Substitutions in a minibinder against a site-specific integrase

Target, a site-specific integrase from Lachnospiraceae: MAVMKNQKTGMWEVRTYYKDWTGTRRQKTKRGFAKKSEAQEWERAFKLKDEMNINMKFKDFAELYLSDIQPRIKYNSFLTKKHIIETKILPYFGRRKLNEIRPADVIQWQNEIMKLKSNKTFL

Starting binder: MDEPLTKEQLDEFLELFFDFLQRLDDAADGDDGGDDGDDIPEELLIEFAEKLGRVLDLRPEEKKKGR

Predicted complex (target, then binder):
Amino acid sequence: MAVMKNQKTGMWEVRTYYKDWTGTRRQKTKRGFAKKSEAQEWERAFKLKDEMNINMKFKDFAELYLSDIQPRIKYNSFLTKKHIIETKILPYFGRRKLNEIRPADVIQWQNEIMKLKSNKTFL
Amino acid sequence: MDEPLTKEQLDEFLELFFDFLQRLDDAADGDDGGDDGDDIPEELLIEFAEKLGRVLDLRPEEKKKGR
């Protein structure tokens, strides 16, 4: 079982396996989830990453995620995720293949997101 | 010259991205009605960008200190 409760802390943890880029089987353990649902969602997201092709565009990956999650969450939650991905994420990363995302792309995105912080400060 | 993220860096990026998406779900589920303010998604985006910068050792020019 990949998701289990740590009886000492009362927190949830996930243990799962993946194959790294060298083809070596590795184990990932993530700890410290307050809710079981958080651990389960992390595991699904991790498995989705394991299924992804690093040569695929980020936009195609995002569409795969949205299609996968749509029947599992409330419609308003889905619309919120779709909107944020399409307006705040894809313009900066969507045309890049996952293995082609560069630090400069991340910095450009960070600079735009940090403008939101500045606007809030001066209101 | 600017090289793509390593697989390790990409994995960290995606982990933080999915953590951000999970936090959006938690915020939405905590309010049965629609949230009038857009501040919660913006705050979560800011946190994501800050965490990613620290994890990938990517710094906006804002932190440069002259000495």
């Amino acid at each position: 079982m990949a998701v289990m409760k740590n009886q000492k802390t009362g927190m949830w943890e996930v243990r799962t396996y993946y194959k790294d880029w060298t083809g070596t089987r590795r184990q990932k353990t993530k700890r410290g989830f307050a809710k079981k649902s958080e651990a389960q969602e992390w595991e699904r997201a991790f498995k989705l990453k394991d299924e992804m092709n690093i040569n695929m565009k980020f936009k195609d990956f995002a569409e795969l995620y949205l299609s996968d999650i749509q029947p599992r969450i409330k419609y308003n939650s889905f619309l919120t995720k779709k909107h944020i991905i399409e307006t705040k994420i894809l313009p900066y990363f969507g045309r890049r293949k996952l293995n082609e995302i560069r630090p400069a792309d991340v910095i450009q995105w960070q600079n735009e997101i940090m403008k939101l912080k500045s606007n809030k400060t001066f209101l | 010259m600017d090289e793509p993220l390593t697989k390790e860096q990409l994995d960290e990026f995606l982990e933080l991205f999915f953590d951000f998406l999970q936090r959006l779900d938690d915020a939405a589920d905590g309010d049965d009605g629609g949230d009038d303010g857009d501040d919660i998604p913006e705050e979560l985006l800011i946190e994501f960008a800050e965490k990613l910068g620290r994890v990938l050792d990517l710094r906006p020019e804002e932190k440069k200190k002259g000495r």

All structures and binding outcomes here were computed, and none was measured experimentally.

1. The interface after E3→I + F18→W + A28→L + L58→F was predicted to be about as stable as in the starting design, which remained the parent. In the binder's first helix, W18 traded target A45 for L48, and the longer L28 reached target T80. Binder F58 lost the leucine's contact with target V106, so gains and losses may have cancelled.

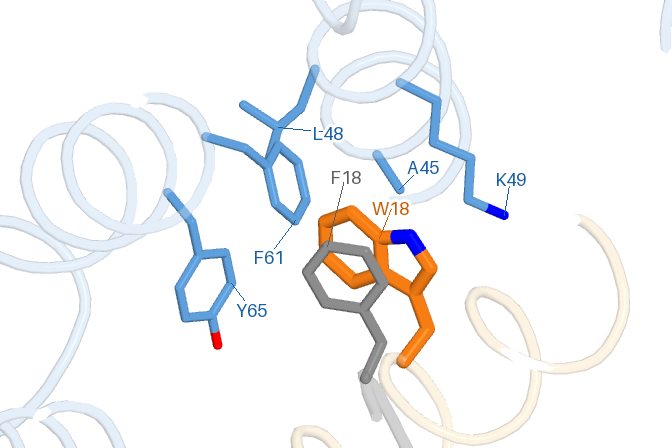
F18→W near target L48, K49, F61 and Y65, with the old side chain gray, the new one orange and target residues blue. Here and below, any dashes link polar atoms that lie close in one sampled model; the text follows the consensus of the predictions, so the two can differ.

2. E3→S + F17→H + Q22→N + L52→A versus the parent was roughly a tie in predicted binding, and the mutant was dropped. The more polar H17 lost target I85, and the shorter A52 lost target V106. Binder N22 gained a hydrogen bond to the backbone of target E38, perhaps offsetting the thinner packing.

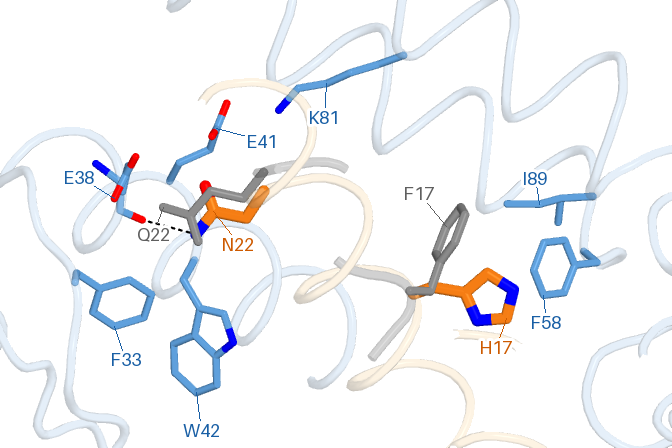
F17→H + Q22→N with target E38, F58 and I89.

3. M1→N + F18→N + P41→V + A49→Q was flagged for a predicted affinity gain and became the parent. In the second helix, Q49 kept the backbone hydrogen bond to target Q110 and added one through its amide. Binder V41 still met target I84, N1 stayed free, and N18 gave up the phenylalanine's contacts with target A45, K49, F61 and Y65. The new hydrogen bond plausibly helped, but no substitution was isolated.

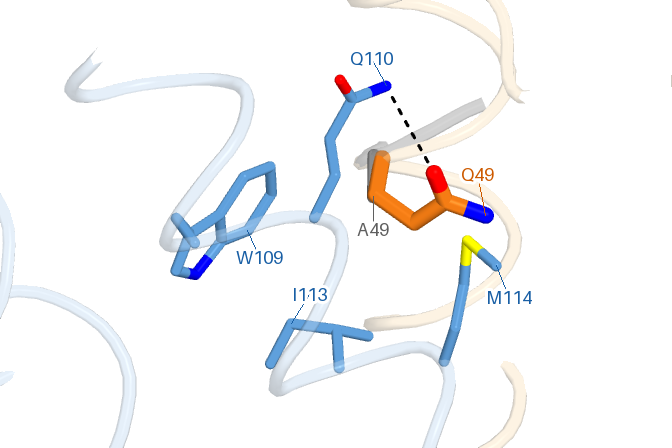
A49→Q beside target W109, Q110 and I113.

4. For the binder carrying D2→G, modelled association was on par with the parent, which was kept. This loop position only grazed target R102 with either residue, so the carboxylate apparently contributed little.

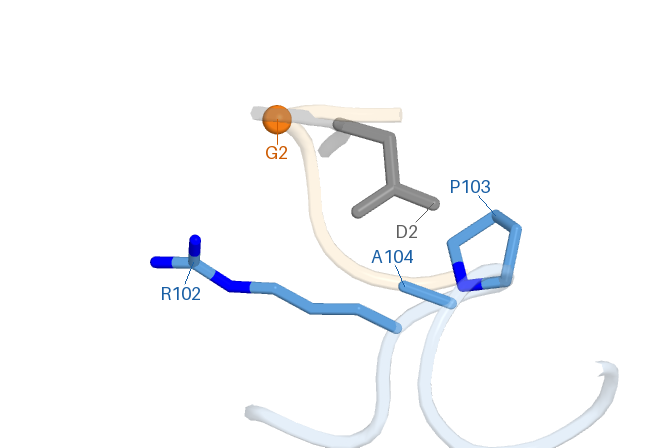
D2→G near target R102, P103 and A104.

5. The L56→R mutant was predicted to bind worse and was discarded. Late in the second helix, arginine kept target V106, reached P103 and I107, and hydrogen-bonded to Q110. However, binder L58 lost its hold on those same valine, proline and isoleucine residues. A charged side chain probably covered this nonpolar patch less well than the leucines had.

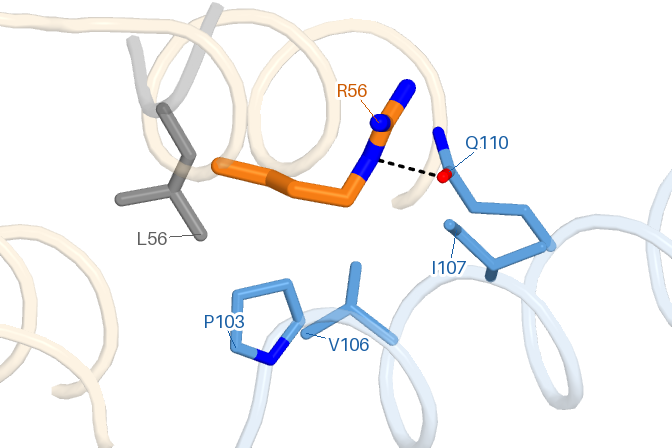
L56→R among target P103, V106, I107 and Q110.

6. For D39→Y, the computed binding verdict was neutral, leaving the parent in place. The aspartate, early in the second helix, had only brushed target K120, and the tyrosine found no lasting partner for its ring.

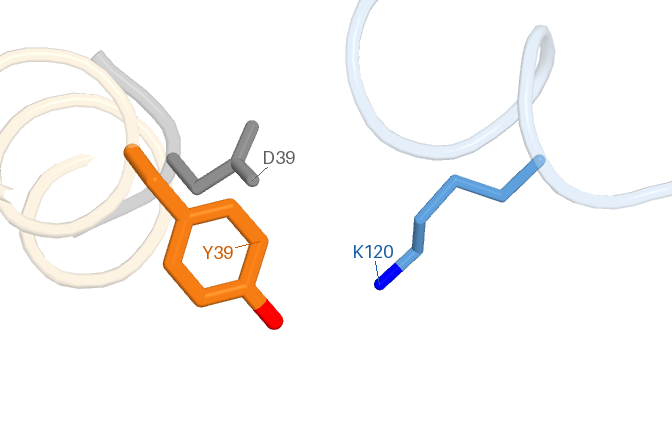
D39→Y with target K120.

7. After E15→W, the modelled interface was plausibly as stable as before, and the parent stayed. The first helix lost its salt bridge to target K28, and tryptophan made no steady contact instead, although binder N18 picked up target T22. The bridge appeared dispensable.

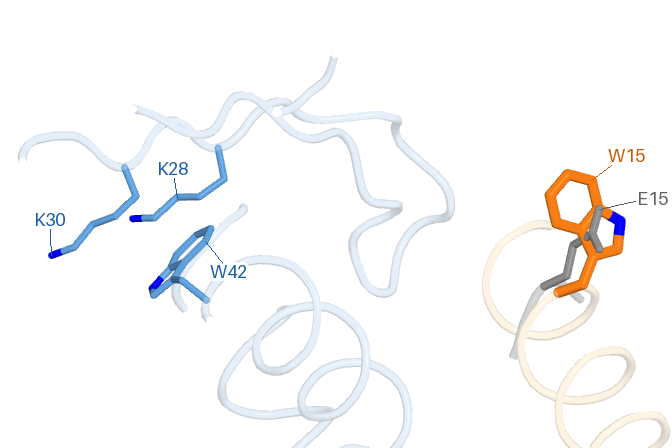
E15→W near target K28, K30 and W42.

8. L10→V + D11→P + E15→K + D25→M versus the parent gave the parent a large advantage in predicted binding. The mutant could not be placed reliably, so its contacts were unknown. In the parent, L10 had rested against target L98, while E15 and D25 paired with target K28 and K81. Proline may have disrupted the first helix, but its effect could not be separated from the others.

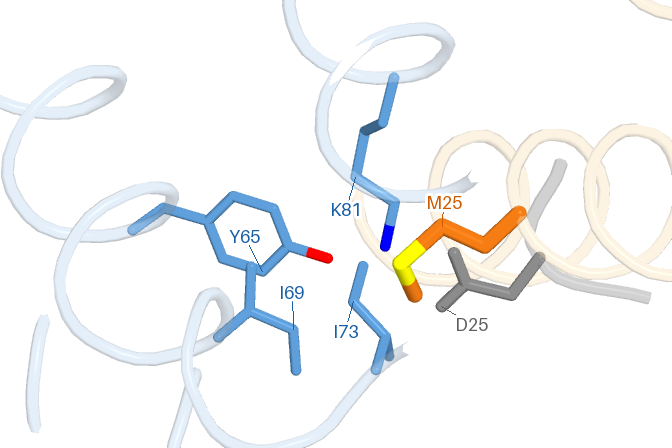
D25→M laid onto the parent's pose, near target Y65, I73 and K81.

9. E3→K + L14→F + L21→I + F48→V was flagged for a large predicted affinity loss and was rejected. No trustworthy bound arrangement emerged. Binder L21 had nestled among target Y65, K81 and I85, and binder F48 against target W109. Isoleucine and valine branch close to the backbone, which might have spoiled the fit or weakened the helices, though the other substitutions could also have mattered.

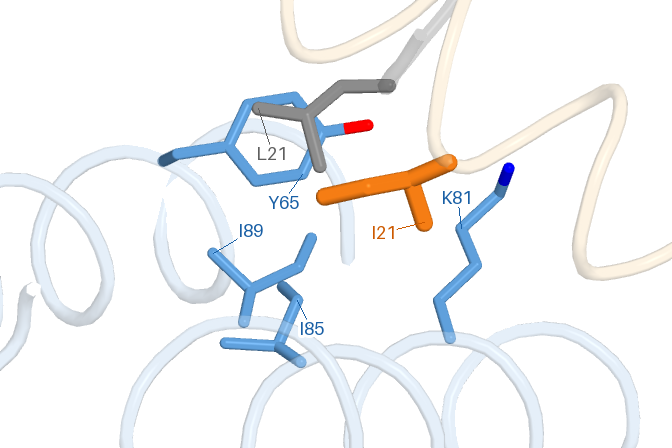
L21→I with target Y65, K81 and I85.

10. With E15→R + G53→A, predicted association was level with the parent, so neither was retained. Reversing the charge removed the salt bridge to target K28, while binder E50 gained one to target K117. Binder position 53 barely reached target Q110 with or without the methyl group.

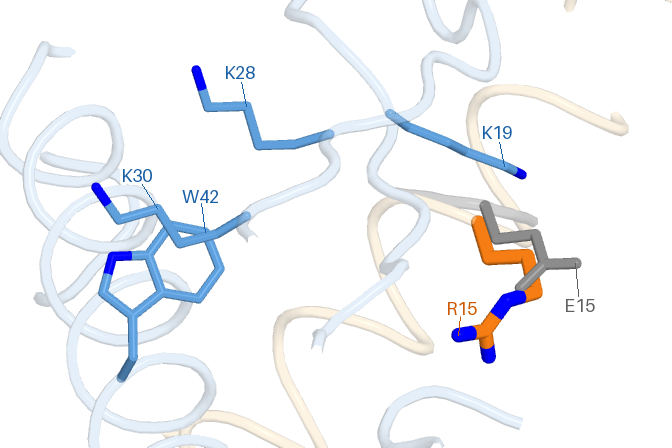
E15→R near target K19, K28 and K30.

11. The E3→L + L24→M + D29→A + E42→D mutant was expected to bind much like the parent and was set aside. The flexible M24 added target K81 to its contact with I84, whereas binder A29 lost the salt bridge to target K74. Binder D42 still touched target L116, and binder E50 again paired with target K117. These small exchanges may have balanced out.

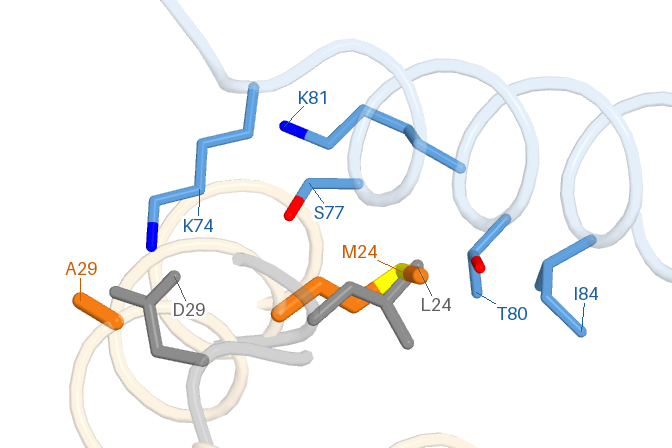
L24→M + D29→A with target K74, K81 and I84.

12. For D11→E + F17→V + N18→I + E50→M, the predicted binding verdict was strongly unfavorable, and the parent stood. The mutant had no dependable placement on the target. Of the replaced residues, only F17 had been firmly engaged, among target F58, F61, I85 and I89. Valine may have underfilled that hydrophobic pocket, whereas histidine in mutant 2 at least kept a ring, but neither was tested alone.

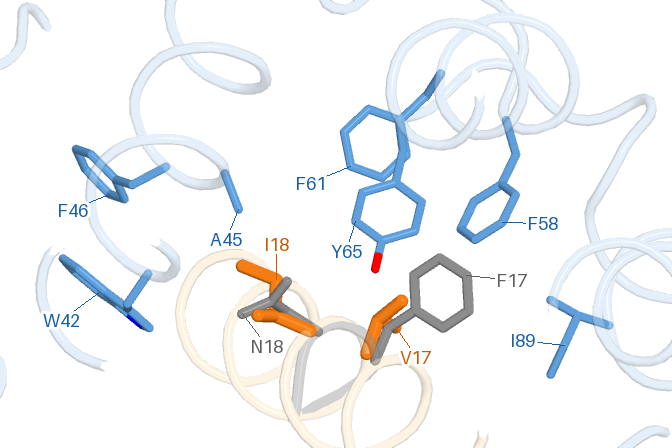
F17→V + N18→I laid onto the parent's pose, near target F58, F61, Y65 and I89.

13. The interface after I46→L was computed to be about as stable as before, and the parent kept isoleucine. Leucine preserved this second-helix contact with target K117 and added target I113, but the extra contact brought no evident benefit.

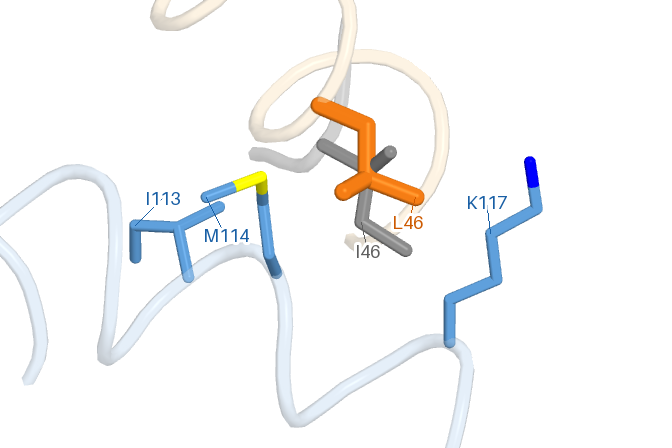
I46→L beside target I113, M114 and K117.

14. K51→A versus the parent came out even in predicted binding and was not carried forward. Neither residue engaged the target steadily from this spot on the second helix, so there was probably little to lose.

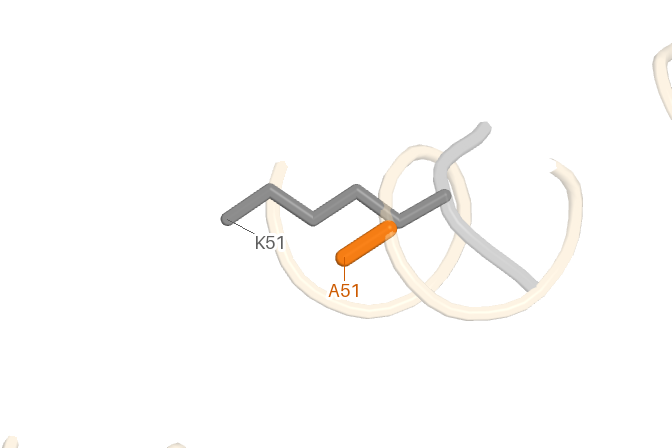
K51→A, with no target residue close enough to draw.

15. K7→E + F48→D was flagged for a predicted affinity loss and was dropped. Binder E7 gained a hydrogen bond to target W21, and binder D48 still lay against target W109. Binder F17 also shifted, losing target F61 and gaining F93 and W109. Replacing an aromatic neighbor of tryptophan with a carboxylate, which is costly to shield from water, was the likelier cause, although the pair was never split.

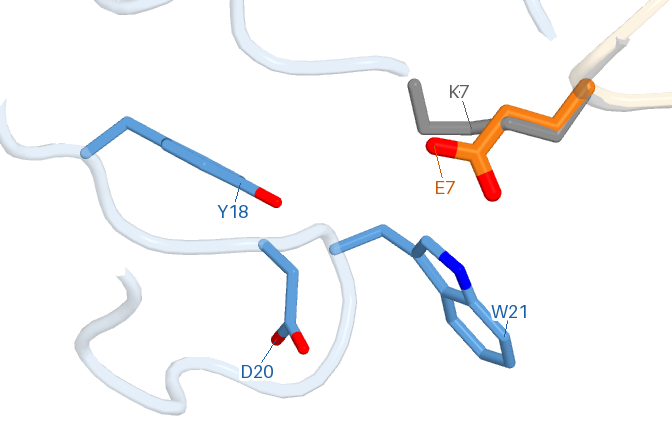
K7→E near target Y18, D20 and W21.

16. For the binder carrying V41→S + E42→A, modelled association roughly matched the parent, which stayed unchanged. The smaller side chains still reached target I84 and L116, respectively, and binder L45 gained contact with target I84, so the second helix seemed to keep its seating.

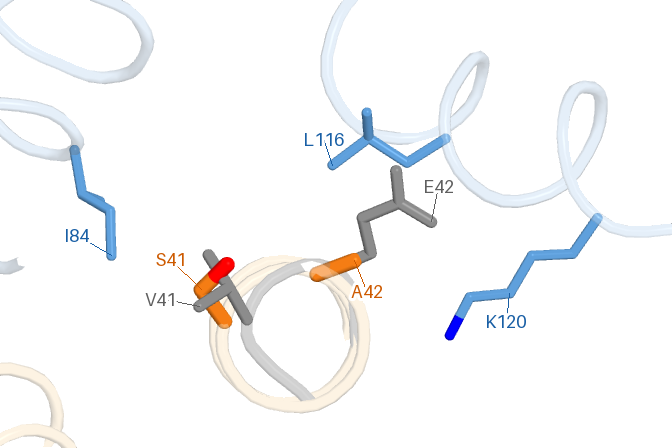
V41→S + E42→A with target I84, L116 and K120.

17. The D25→G + G37→K mutant was predicted to bind better and became the parent. Binder position 25 exchanged its salt bridge with target K81 for a backbone hydrogen bond to target S77. Binder K37 lay against target T80 and hydrogen-bonded to it, where glycine had made no steady contact. Binder L24 and A28 also reached that threonine, suggesting a closer local fit, with credit belonging to the pair.

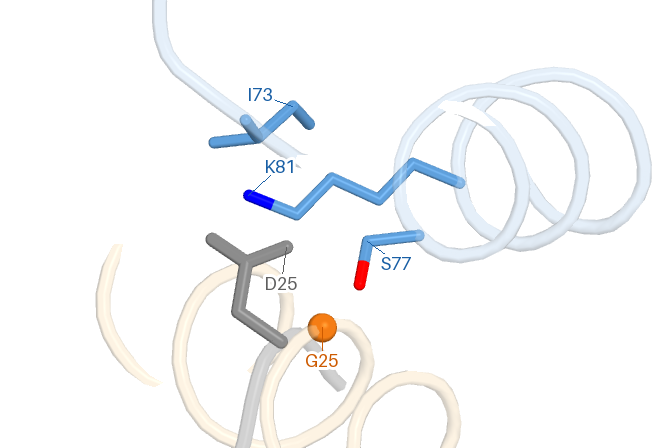
D25→G near target I73, S77 and K81.

18. For E42→A alone, the computed binding verdict was favorable, and the substitution was kept. Alanine retained target L116 and replaced the salt bridge to target K120 with packing, while binder V41 gained target L123. A small side chain may have let the surfaces settle closer. The same substitution brought no gain in mutant 16, so the benefit might have depended on binder V41 or on the newly acquired G25 and K37.

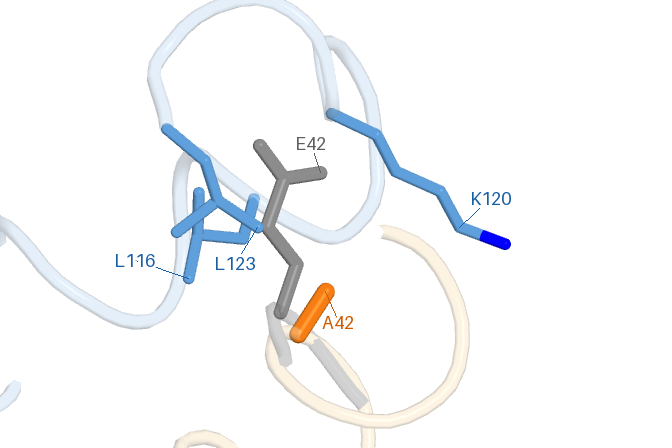
E42→A beside target L116, K120 and L123.

Mutant 18 was the best design overall, with a confidently modelled interface and far better predicted binding than the start. It carried M1→N + F18→N + D25→G + G37→K + P41→V + E42→A + A49→Q.

Final binder: NDEPLTKEQLDEFLELFNDFLQRLGDAADGDDGGDDKDDIVAELLIEFQEKLGRVLDLRPEEKKKGR

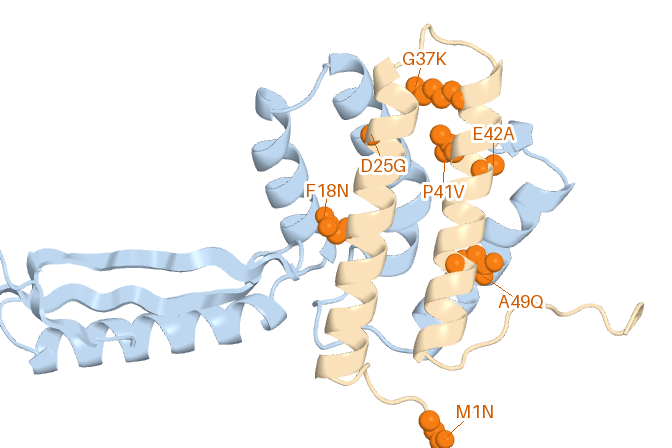
The final complex, with the target pale blue, the binder pale orange and side chains that differ from the start as orange spheres.

The predictions favored a binder with a hydrophobic face spread across both helices. That meant aromatics at binder 13 and 17 against the target surface around F58, leucine at 21 against target Y65 and I85, an aromatic at 48 beside target W109, and leucines at 56 and 58 over target V106. Binder L5 also paired its backbone with target I101. Around this core, the favored combinations placed glutamine at 49 against target Q110, glycine at 25 and lysine at 37 near target S77 and T80, and valine at 41 and alanine at 42 near target L123 and L116.

Individual salt bridges from binder 15, 25 and 42 looked expendable, as did the ring at 18, and added contacts alone did not ensure a predicted gain. The predictions argued most directly against arginine at binder 56. More tentatively, since these came in combinations, they argued against valine or aspartate at 48, valine at 17, isoleucine at 21 and proline within the first helix.